Mutations in a minibinder against adenine phosphoribosyltransferase

The starting design was a three-helix minibinder of 74 residues that laid its third helix against adenine phosphoribosyltransferase from Dinoroseobacter shibae. All structures and outcomes described here were computed, and none was measured in an experiment.

Target sequence: MTPRKTLRDYIRTIPDFPHEGIMFRDVTTLFADPRGFRIAVDQLLDPFVDVKIDKVAGLEARGFILGGAVAHQLSVGFVPIRKKGKLPGKTIAQDYVLEYGKATVEIHDDAFQPGERVLLVDDLLATGGTARAGIQLIERLGAEVVGCAFLIDLPDLGGRKLLEEMDMGVHALTSFDGD

Starting binder sequence: QEMSNEELDEEIRRTRRRIAAQGGDDAPEALIARLISLLYRRAEQSSNPEEAREFNRRMLRVFYGYYYRNGIPR

In silico complex, binder last:
């Protein structure tokens, strides 16, 4: 009998890193493994097989890696959402609140045509604040977010609940409780 | 050096104000690391289990908020 690897087997956990009390979920081992990476990209798309998607948006920085691969597989374009000041040219901005203060993300003001259907991608759903800000940017440009896809959900941190209260479909490939 | 819960709470507030004054997400990693350490200690020192869990969640929210855009703590 051959043991079958799951997505969780490709994610390295580093205890007490970078600080005591943190179980760090390192996705770089998944990115580096050709089977792990293929599985992740395929599974991110599973619930969207019959959904029209015009663009993929990815949150900085690991959402660029996953979102780029997903966009390529769908034969659609990719749009980055970045920390304020990182994108060249004209942007719009969205503030959001973190535990340690305010942060801001930006998207190009011409990223979408009105009515485009967008899949939002990132590696991890924790508080959901960055994802909500990304959704707000996409909608302010006249596009529709058809769902959000993540590798990892940390449900104790409240992000899934936050996004679902916005009537947003949340797809996560695995979860870690009690982080 | 052992801080009381009240002293930890004040130091947490002070550290958050310093982070905000330096641009929040652009603040030095050392201030973020200090905030994580203070929240962890406050959780460990709490005699109320639900309060301890909430301080631990706050610590994790600081870590994951910083990690997403600024990479692994430097």
């Amino acid at each position: 009998m051959t043991p079958r690897k799951t997505l969780r087997d490709y994610i390295r956990t580093i205890p007490d890193f970078p600080h005591e009390g943190i179980m760090f979920r390192d996705v770089t081992t998944l990115f580096a493994d050709p089977r792990g990476f293929r599985i992740a990209v395929d599974q991110l798309l599973d619930p969207f097989v019959d959904v029209k998607i015009d663009k993929v948006a990815g949150l900085e920085a690991r959402g660029f890696i996953l979102g780029g691969a997903v966009a390529h597989q769908l034969s659609v374009g990719f749009v980055p959402i970045r920390k304020k000041g990182k994108l060249p040219g004209k942007t719009i901005a969205q503030d959001y609140v973190l535990e340690y203060g305010k942060a801001t993300v930006e998207i190009h003001d011409d990223a979408f045509q009105p009515g485009e259907r967008v899949l939002l991608v990132d590696d991890l759903l924790a508080t959901g604040g960055t994802a909500r800000a990304g959704i707000q940017l996409i909608e302010r440009l006249g596009a529709e977010v058809v769902g959000c896809a993540f590798l990892i959900d940390l449900p104790d941190l409240g992000g899934r609940k936050l996004l679902e209260e916005m009537d947003m479909g949340v797809h996560a490939l695995t979860s870690f409780d009690g982080d | 050096q052992e801080m009381s819960n009240e002293e930890l709470d004040e130091e947490i507030r002070r550290t958050r104000r310093r982070i905000a004054a330096q641009g929040g997400d652009d603040a030095p990693e050392a201030l973020i690391a200090r905030l994580i350490s203070l929240l962890y200690r406050r959780a460990e020192q709490s005699s109320n289990p639900e309060e301890a869990r909430e301080f631990n969640r706050r610590m994790l929210r600081v870590f994951y908020g910083y990690y997403y855009r600024n990479g692994i703590p430097r």

Helix 3 reached the target's Pro18, Ile22 and Phe24, a nonpolar patch around Leu124 and Leu157, and the loop carrying Glu99 and Tyr100. Side chains from all three binder helices gathered around target Tyr100, while binder Asp25 and Asp26 paired with target Lys83. Each mutant was made from and compared with the template, the best design so far.

In the first mutant, Tyr67→Trp, the original helix 3 tyrosine had rested against target Phe24 and Arg62. The mutation was predicted to be tolerated and was not kept. Tryptophan met target Pro18 instead, apparently an even trade.

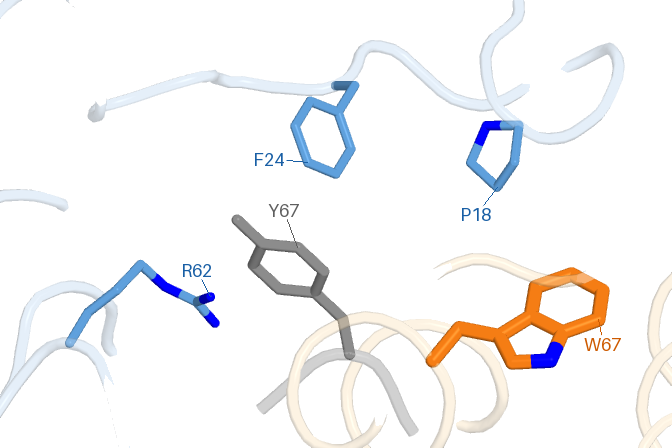
Tyr67→Trp, with the old side chain in gray, the new one in orange, and target Pro18, Phe24 and Arg62 in blue. Throughout, dashed lines are the polar contacts of just the one model drawn; a bond that most other predictions lack is treated as absent in the text.

Pro73→Leu altered a residue in the binder's tail that grazed target Pro18. Computed binding stayed level, and the template stood. Leucine reached target Arg62, but binder Ile72 left target Phe17, perhaps cancelling the gain.

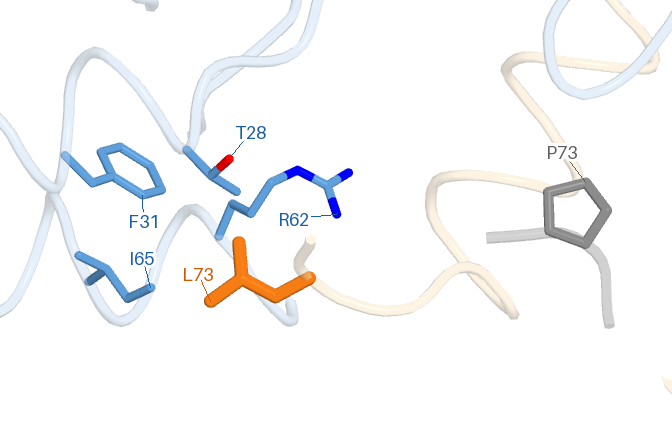
Pro73→Leu near target Thr28, Phe31, Arg62 and Ile65, with the old binder overlaid on the new pose.

Arg61→Phe replaced a helix 3 arginine that formed a salt bridge with target Glu99 and touched Thr127. This mutant was predicted to bind more weakly and was dropped. The ring lay against target Thr127 and Leu157, and its rigid bulk probably offered too little in exchange for the charge pair.

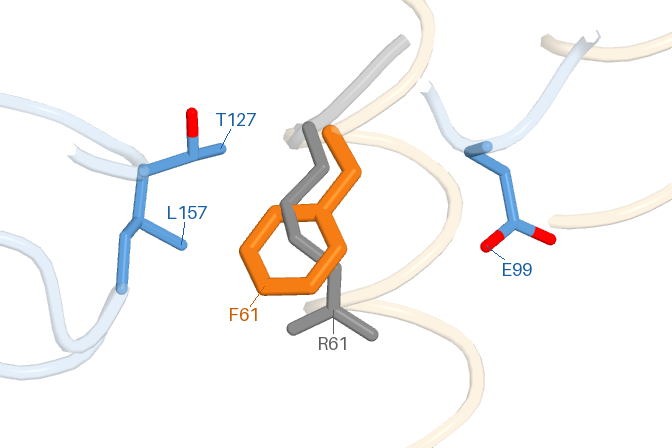
Arg61→Phe with target Glu99, Thr127 and Leu157.

Arg58→His changed the other helix 3 arginine paired with target Glu99. Predicted binding hardly moved, so arginine stayed. Histidine hydrogen-bonded to the same glutamate, suggesting that a polar partner could stand in for a full charge here.

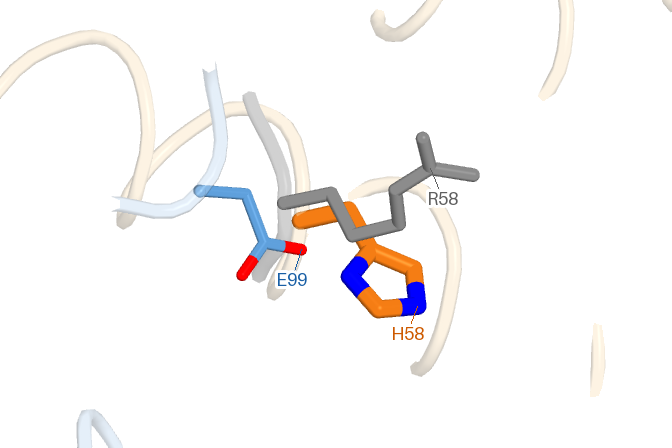
Arg58→His beside target Glu99.

Phe63→Leu removed a helix 3 ring nestled among target Pro18, Ile22 and Phe24. Computed binding went down, and phenylalanine was retained. Leucine missed target Phe24, and binder Tyr64 lost touch with target Ala126 and Leu157. The smaller side chain likely underfilled this hydrophobic site.

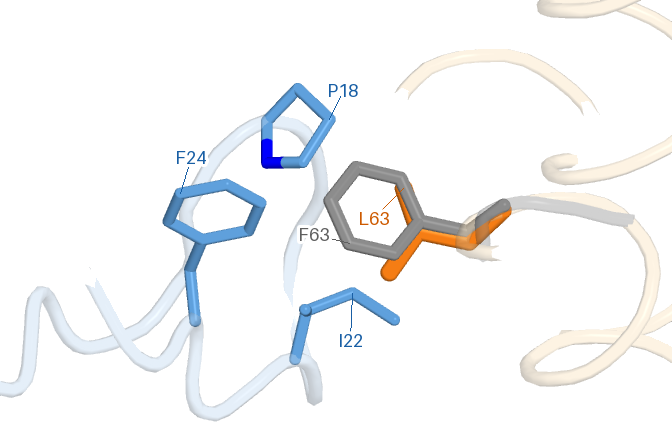
Phe63→Leu among target Pro18, Ile22 and Phe24.

Asn56→His/Pro73→Ile changed a helix 3 residue with no lasting target contact and the tail proline near target Pro18. The pair was predicted to be neutral and was not adopted. Histidine hydrogen-bonded to the backbone of target Gly21, while isoleucine found no partner. Binder Met59 and Tyr67 lost contacts, which may have offset the new bond.

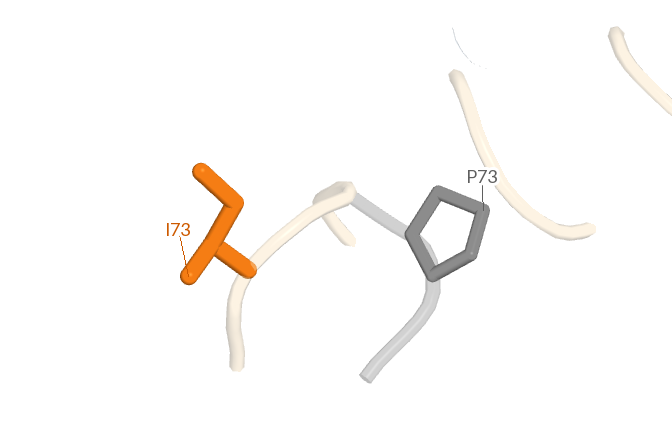
Pro73→Ile, with the old binder overlaid on the new pose and no target residue near enough to draw.

Gly24→Leu added a side chain to the loop after binder helix 1, where glycine had brushed target Tyr100 and Lys102. It was expected neither to help nor to hurt, and glycine remained. Leucine met target Leu98 and Tyr100, but neighbouring binder Asp25 lost its hydrogen bond to Tyr100, possibly the price of making room.

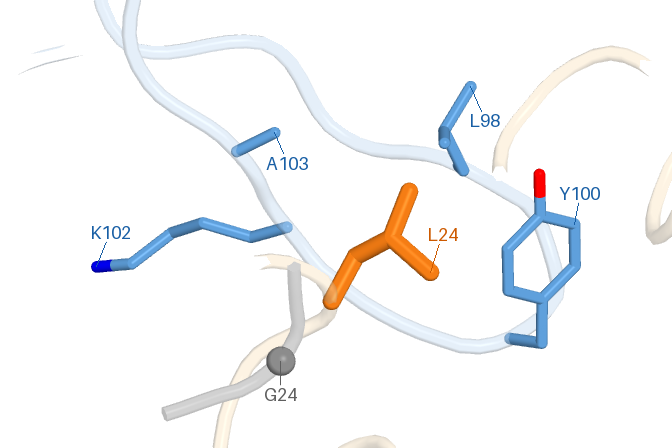
Gly24→Leu with target Leu98, Tyr100, Lys102 and Ala103.

Arg61→Ala/Gly65→Asp replaced the arginine paired with target Glu99 and, one helical turn away, a glycine whose backbone hydrogen-bonded to target Tyr100. The combination was predicted to be advantageous and became the template. Alanine still touched Glu99, while aspartate fitted against target Leu98, Tyr100 and Thr127 and hydrogen-bonded to the threonine. Filling that space may have outweighed the lost salt bridge, although neither mutation was tested alone.

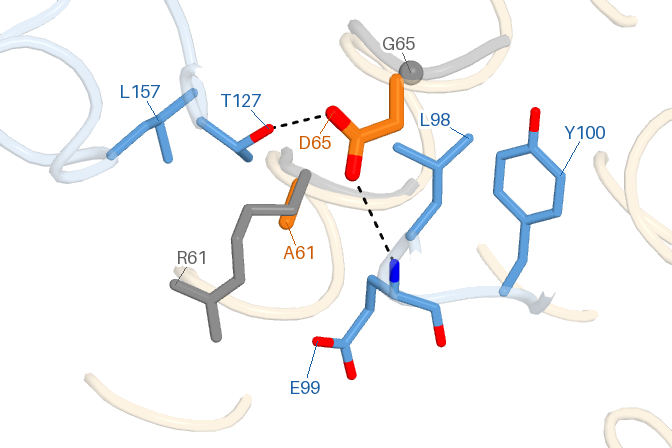
Arg61→Ala/Gly65→Asp with target Leu98, Glu99, Tyr100, Thr127 and Leu157.

Ser37→Thr modified a helix 2 residue with no persistent target partner. Computed binding was essentially unchanged, and serine stayed. Threonine only skimmed target His19, probably too lightly to matter.

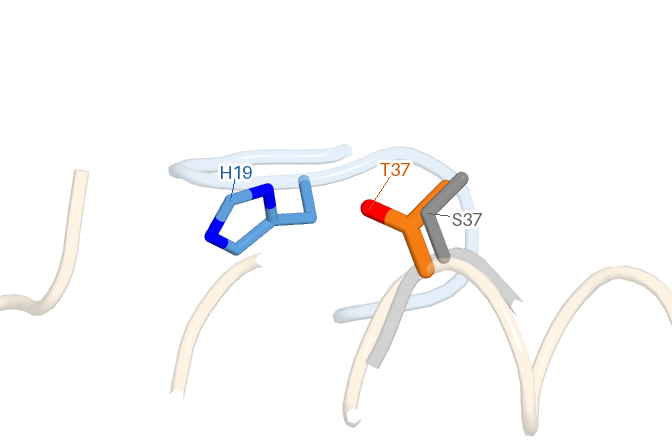
Ser37→Thr near target His19.

Ile36→Tyr changed the adjacent binder residue, which leaned on target His19. The mutation was predicted to stabilize the complex and was carried forward. Tyrosine kept that contact and added a hydrogen bond to the histidine, a plausible source of the gain. Binder Arg16 and Asp26 also formed salt bridges with target Glu99 and Lys84, respectively, while binder Tyr40 let go of target Glu20 and Gly21.

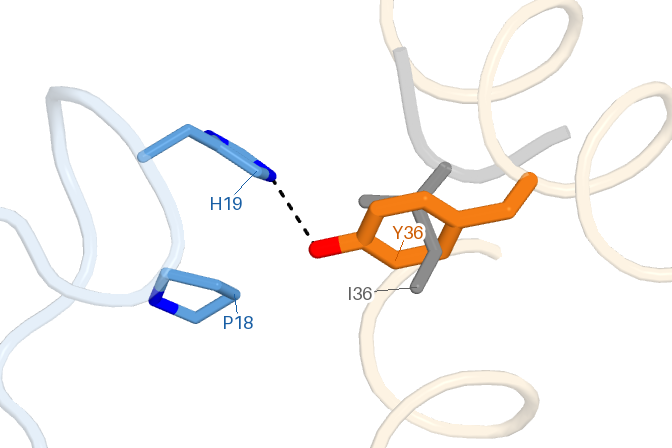
Ile36→Tyr with target Pro18 and His19.

Ile32→Thr/Val62→Tyr altered two nonpolar residues, one in helix 2 touching target Tyr100 and one in helix 3 touching target Glu99. The mutant was predicted to bind far more weakly and was discarded. Threonine made no lasting contact, the new tyrosine met Tyr100, and binder Asp25 lost its bonds to target Lys83 and Lys102. Lost nonpolar cover, crowding by the ring, or both may have disturbed the fit around this target loop.

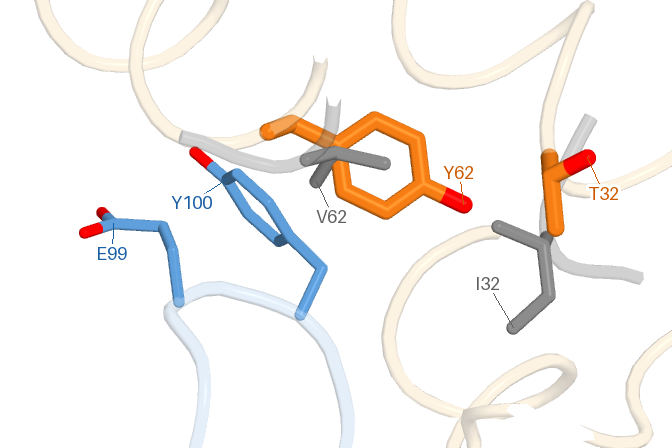
Ile32→Thr/Val62→Tyr beside target Glu99 and Tyr100.

Asp25→Ser/Asp65→Ser removed two binder carboxylates. The first had bonded to target Lys83 and Tyr100, the second to target Thr127. The change was expected to hurt, and both aspartates were kept. Ser25 held target Lys102 and Ala103, and Ser65 still touched target Leu98, but those side-chain bonds were gone. Serine, short and uncharged, probably could not replace them, though the two positions' effects were not separated.

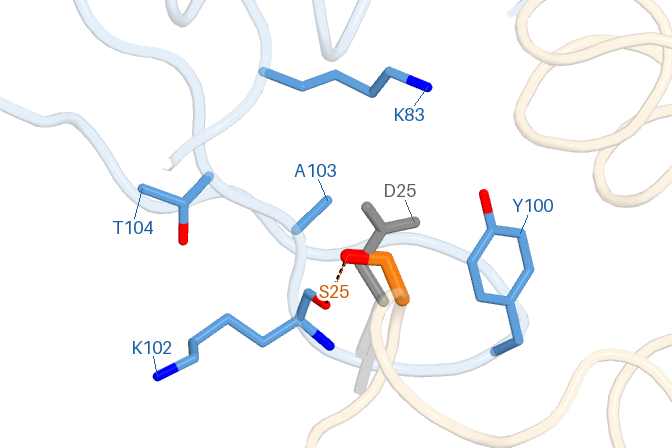
Asp25→Ser with target Lys83, Tyr100, Lys102, Ala103 and Thr104.

Tyr64→Phe took the hydroxyl off a helix 3 ring lying against target Leu124, Ala126, Leu154 and Leu157. This was predicted to be tolerated, leaving the template as it was. Phenylalanine met the same residues, so the ring seemed to be what this nonpolar patch needed.

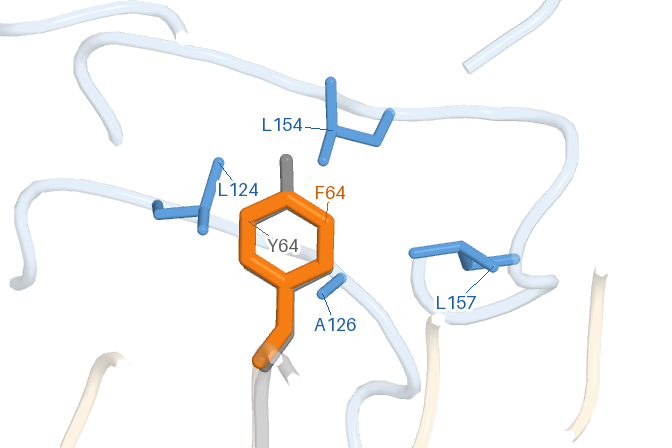
Tyr64→Phe against target Leu124, Ala126, Leu154 and Leu157.

Ser4→Thr/Arg13→Ala involved the binder's opening loop and helix 1, at positions that did not engage the target. Computed binding held steady, and neither mutation was kept. The replacements also stayed clear of the target, which likely explained the result.

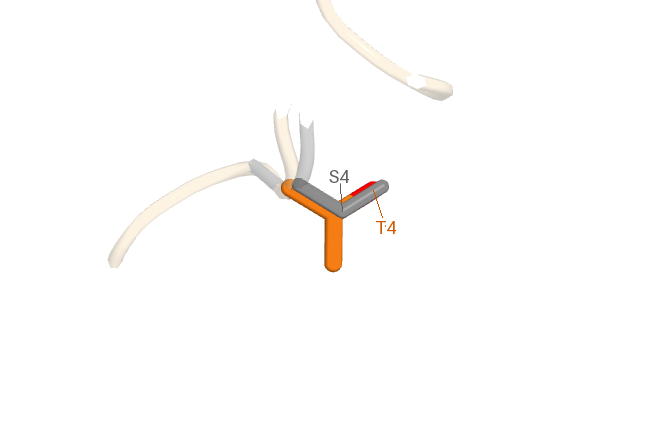
Ser4→Thr, with no target residue near enough to draw.

Glu10→Arg/Tyr66→Ala changed a helix 1 residue outside the interface and a helix 3 ring touching target Tyr100. The pair was predicted to destabilize the complex and was set aside. Arginine found no target partner, alanine still touched Tyr100, and binder Tyr68 lost a hydrogen bond to target Arg62. Losing the ring's bulk seemed the likelier cause, but the charge reversal could not be excluded.

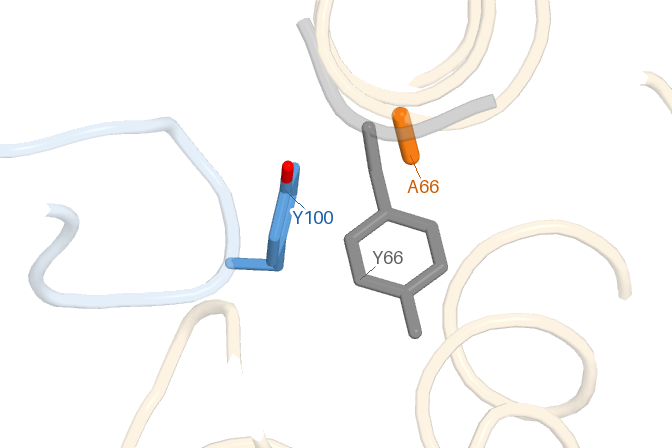
Tyr66→Ala beside target Tyr100.

In Glu44→Arg/Arg69→Lys, the helix 2 glutamate had lacked a regular partner, whereas the helix 3 arginine had engaged target Asp122, Thr130 and the backbone of Glu60. Predicted binding was about the same, and the template stood. Arg44 formed a salt bridge with target Glu20, and lysine preserved the bonds to Asp122 and Glu60. Either cation seemed to serve at position 69; the contacts did not explain why the added bridge brought no gain.

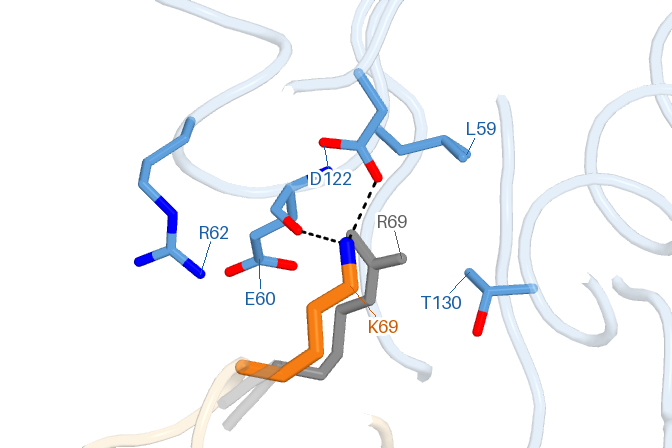
Arg69→Lys with target Leu59, Glu60, Arg62, Asp122 and Thr130.

Leu35→Asn replaced a helix 2 leucine resting on target Tyr100. The mutation was predicted to be tolerated but was not adopted. Asparagine scarcely reached target Glu99 and Tyr100, while binder Leu39 and Ile19 picked up contacts with them, perhaps compensating.

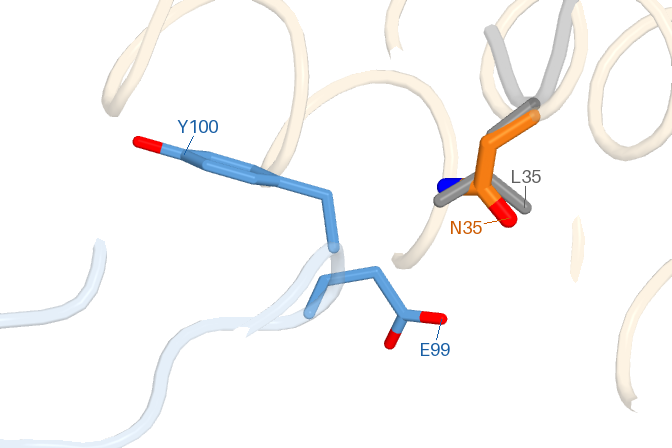
Leu35→Asn near target Glu99 and Tyr100.

Leu35→Tyr replaced the same leucine beside target Tyr100. Computed binding went up, and this mutant became the template. Tyrosine lay against target Glu99 and Tyr100 and hydrogen-bonded to both the side chain and backbone of the glutamate, while binder Arg16 gained a bond to the backbone of target Leu98. A long ring with a polar tip probably reached partners that neither leucine nor asparagine could.

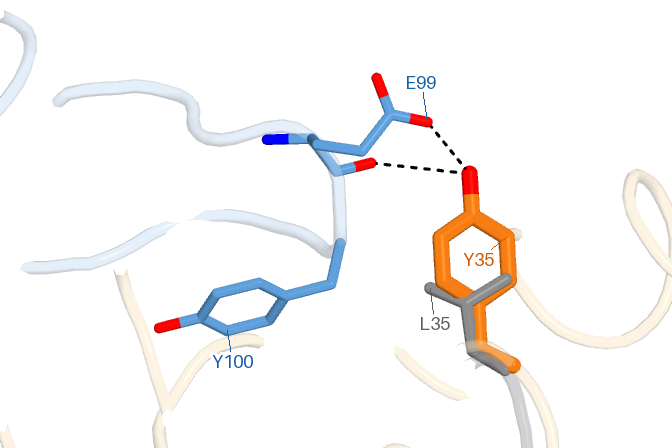
Leu35→Tyr near target Glu99 and Tyr100.

The best design carried Leu35→Tyr/Ile36→Tyr/Arg61→Ala/Gly65→Asp. It was predicted to bind far more tightly than the starting design, and its interface was modelled with confidence.

Final binder sequence: QEMSNEELDEEIRRTRRRIAAQGGDDAPEALIARYYSLLYRRAEQSSNPEEAREFNRRMLAVFYDYYYRNGIPR

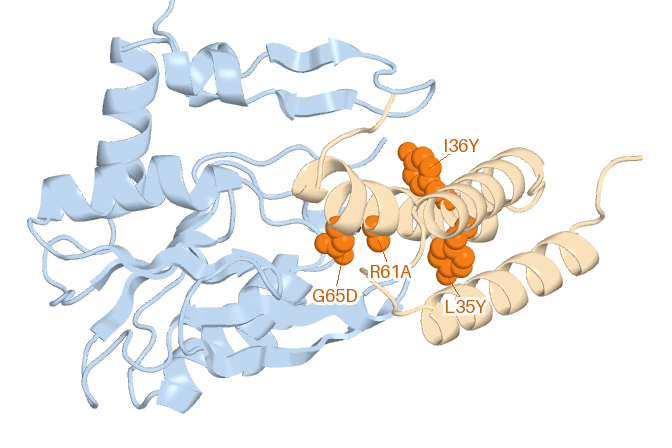
The final complex, with the target in pale blue, the binder in pale orange and the side chains that differ from the start as orange spheres.

Overall, the predictions favored a binder that enclosed the target's Glu99 and Tyr100 and combined close contact with hydrogen bonds. Binder Tyr35 did this at target Glu99, Tyr36 at target His19, and Asp65, introduced with Ala61, at target Thr127. They also favored keeping binder Asp25 opposite target Lys83. Aromatic rings suited the nonpolar patches, with binder Phe63 against target Phe24 and either tyrosine or phenylalanine at binder position 64.

The predictions disfavored phenylalanine at binder position 61 and leucine at 63, as well as the pairs Asp25→Ser/Asp65→Ser, Glu10→Arg/Tyr66→Ala and, most strongly, Ile32→Thr/Val62→Tyr. The mutations tried at binder positions 24, 37, 58, 67 and 73 made little computed difference.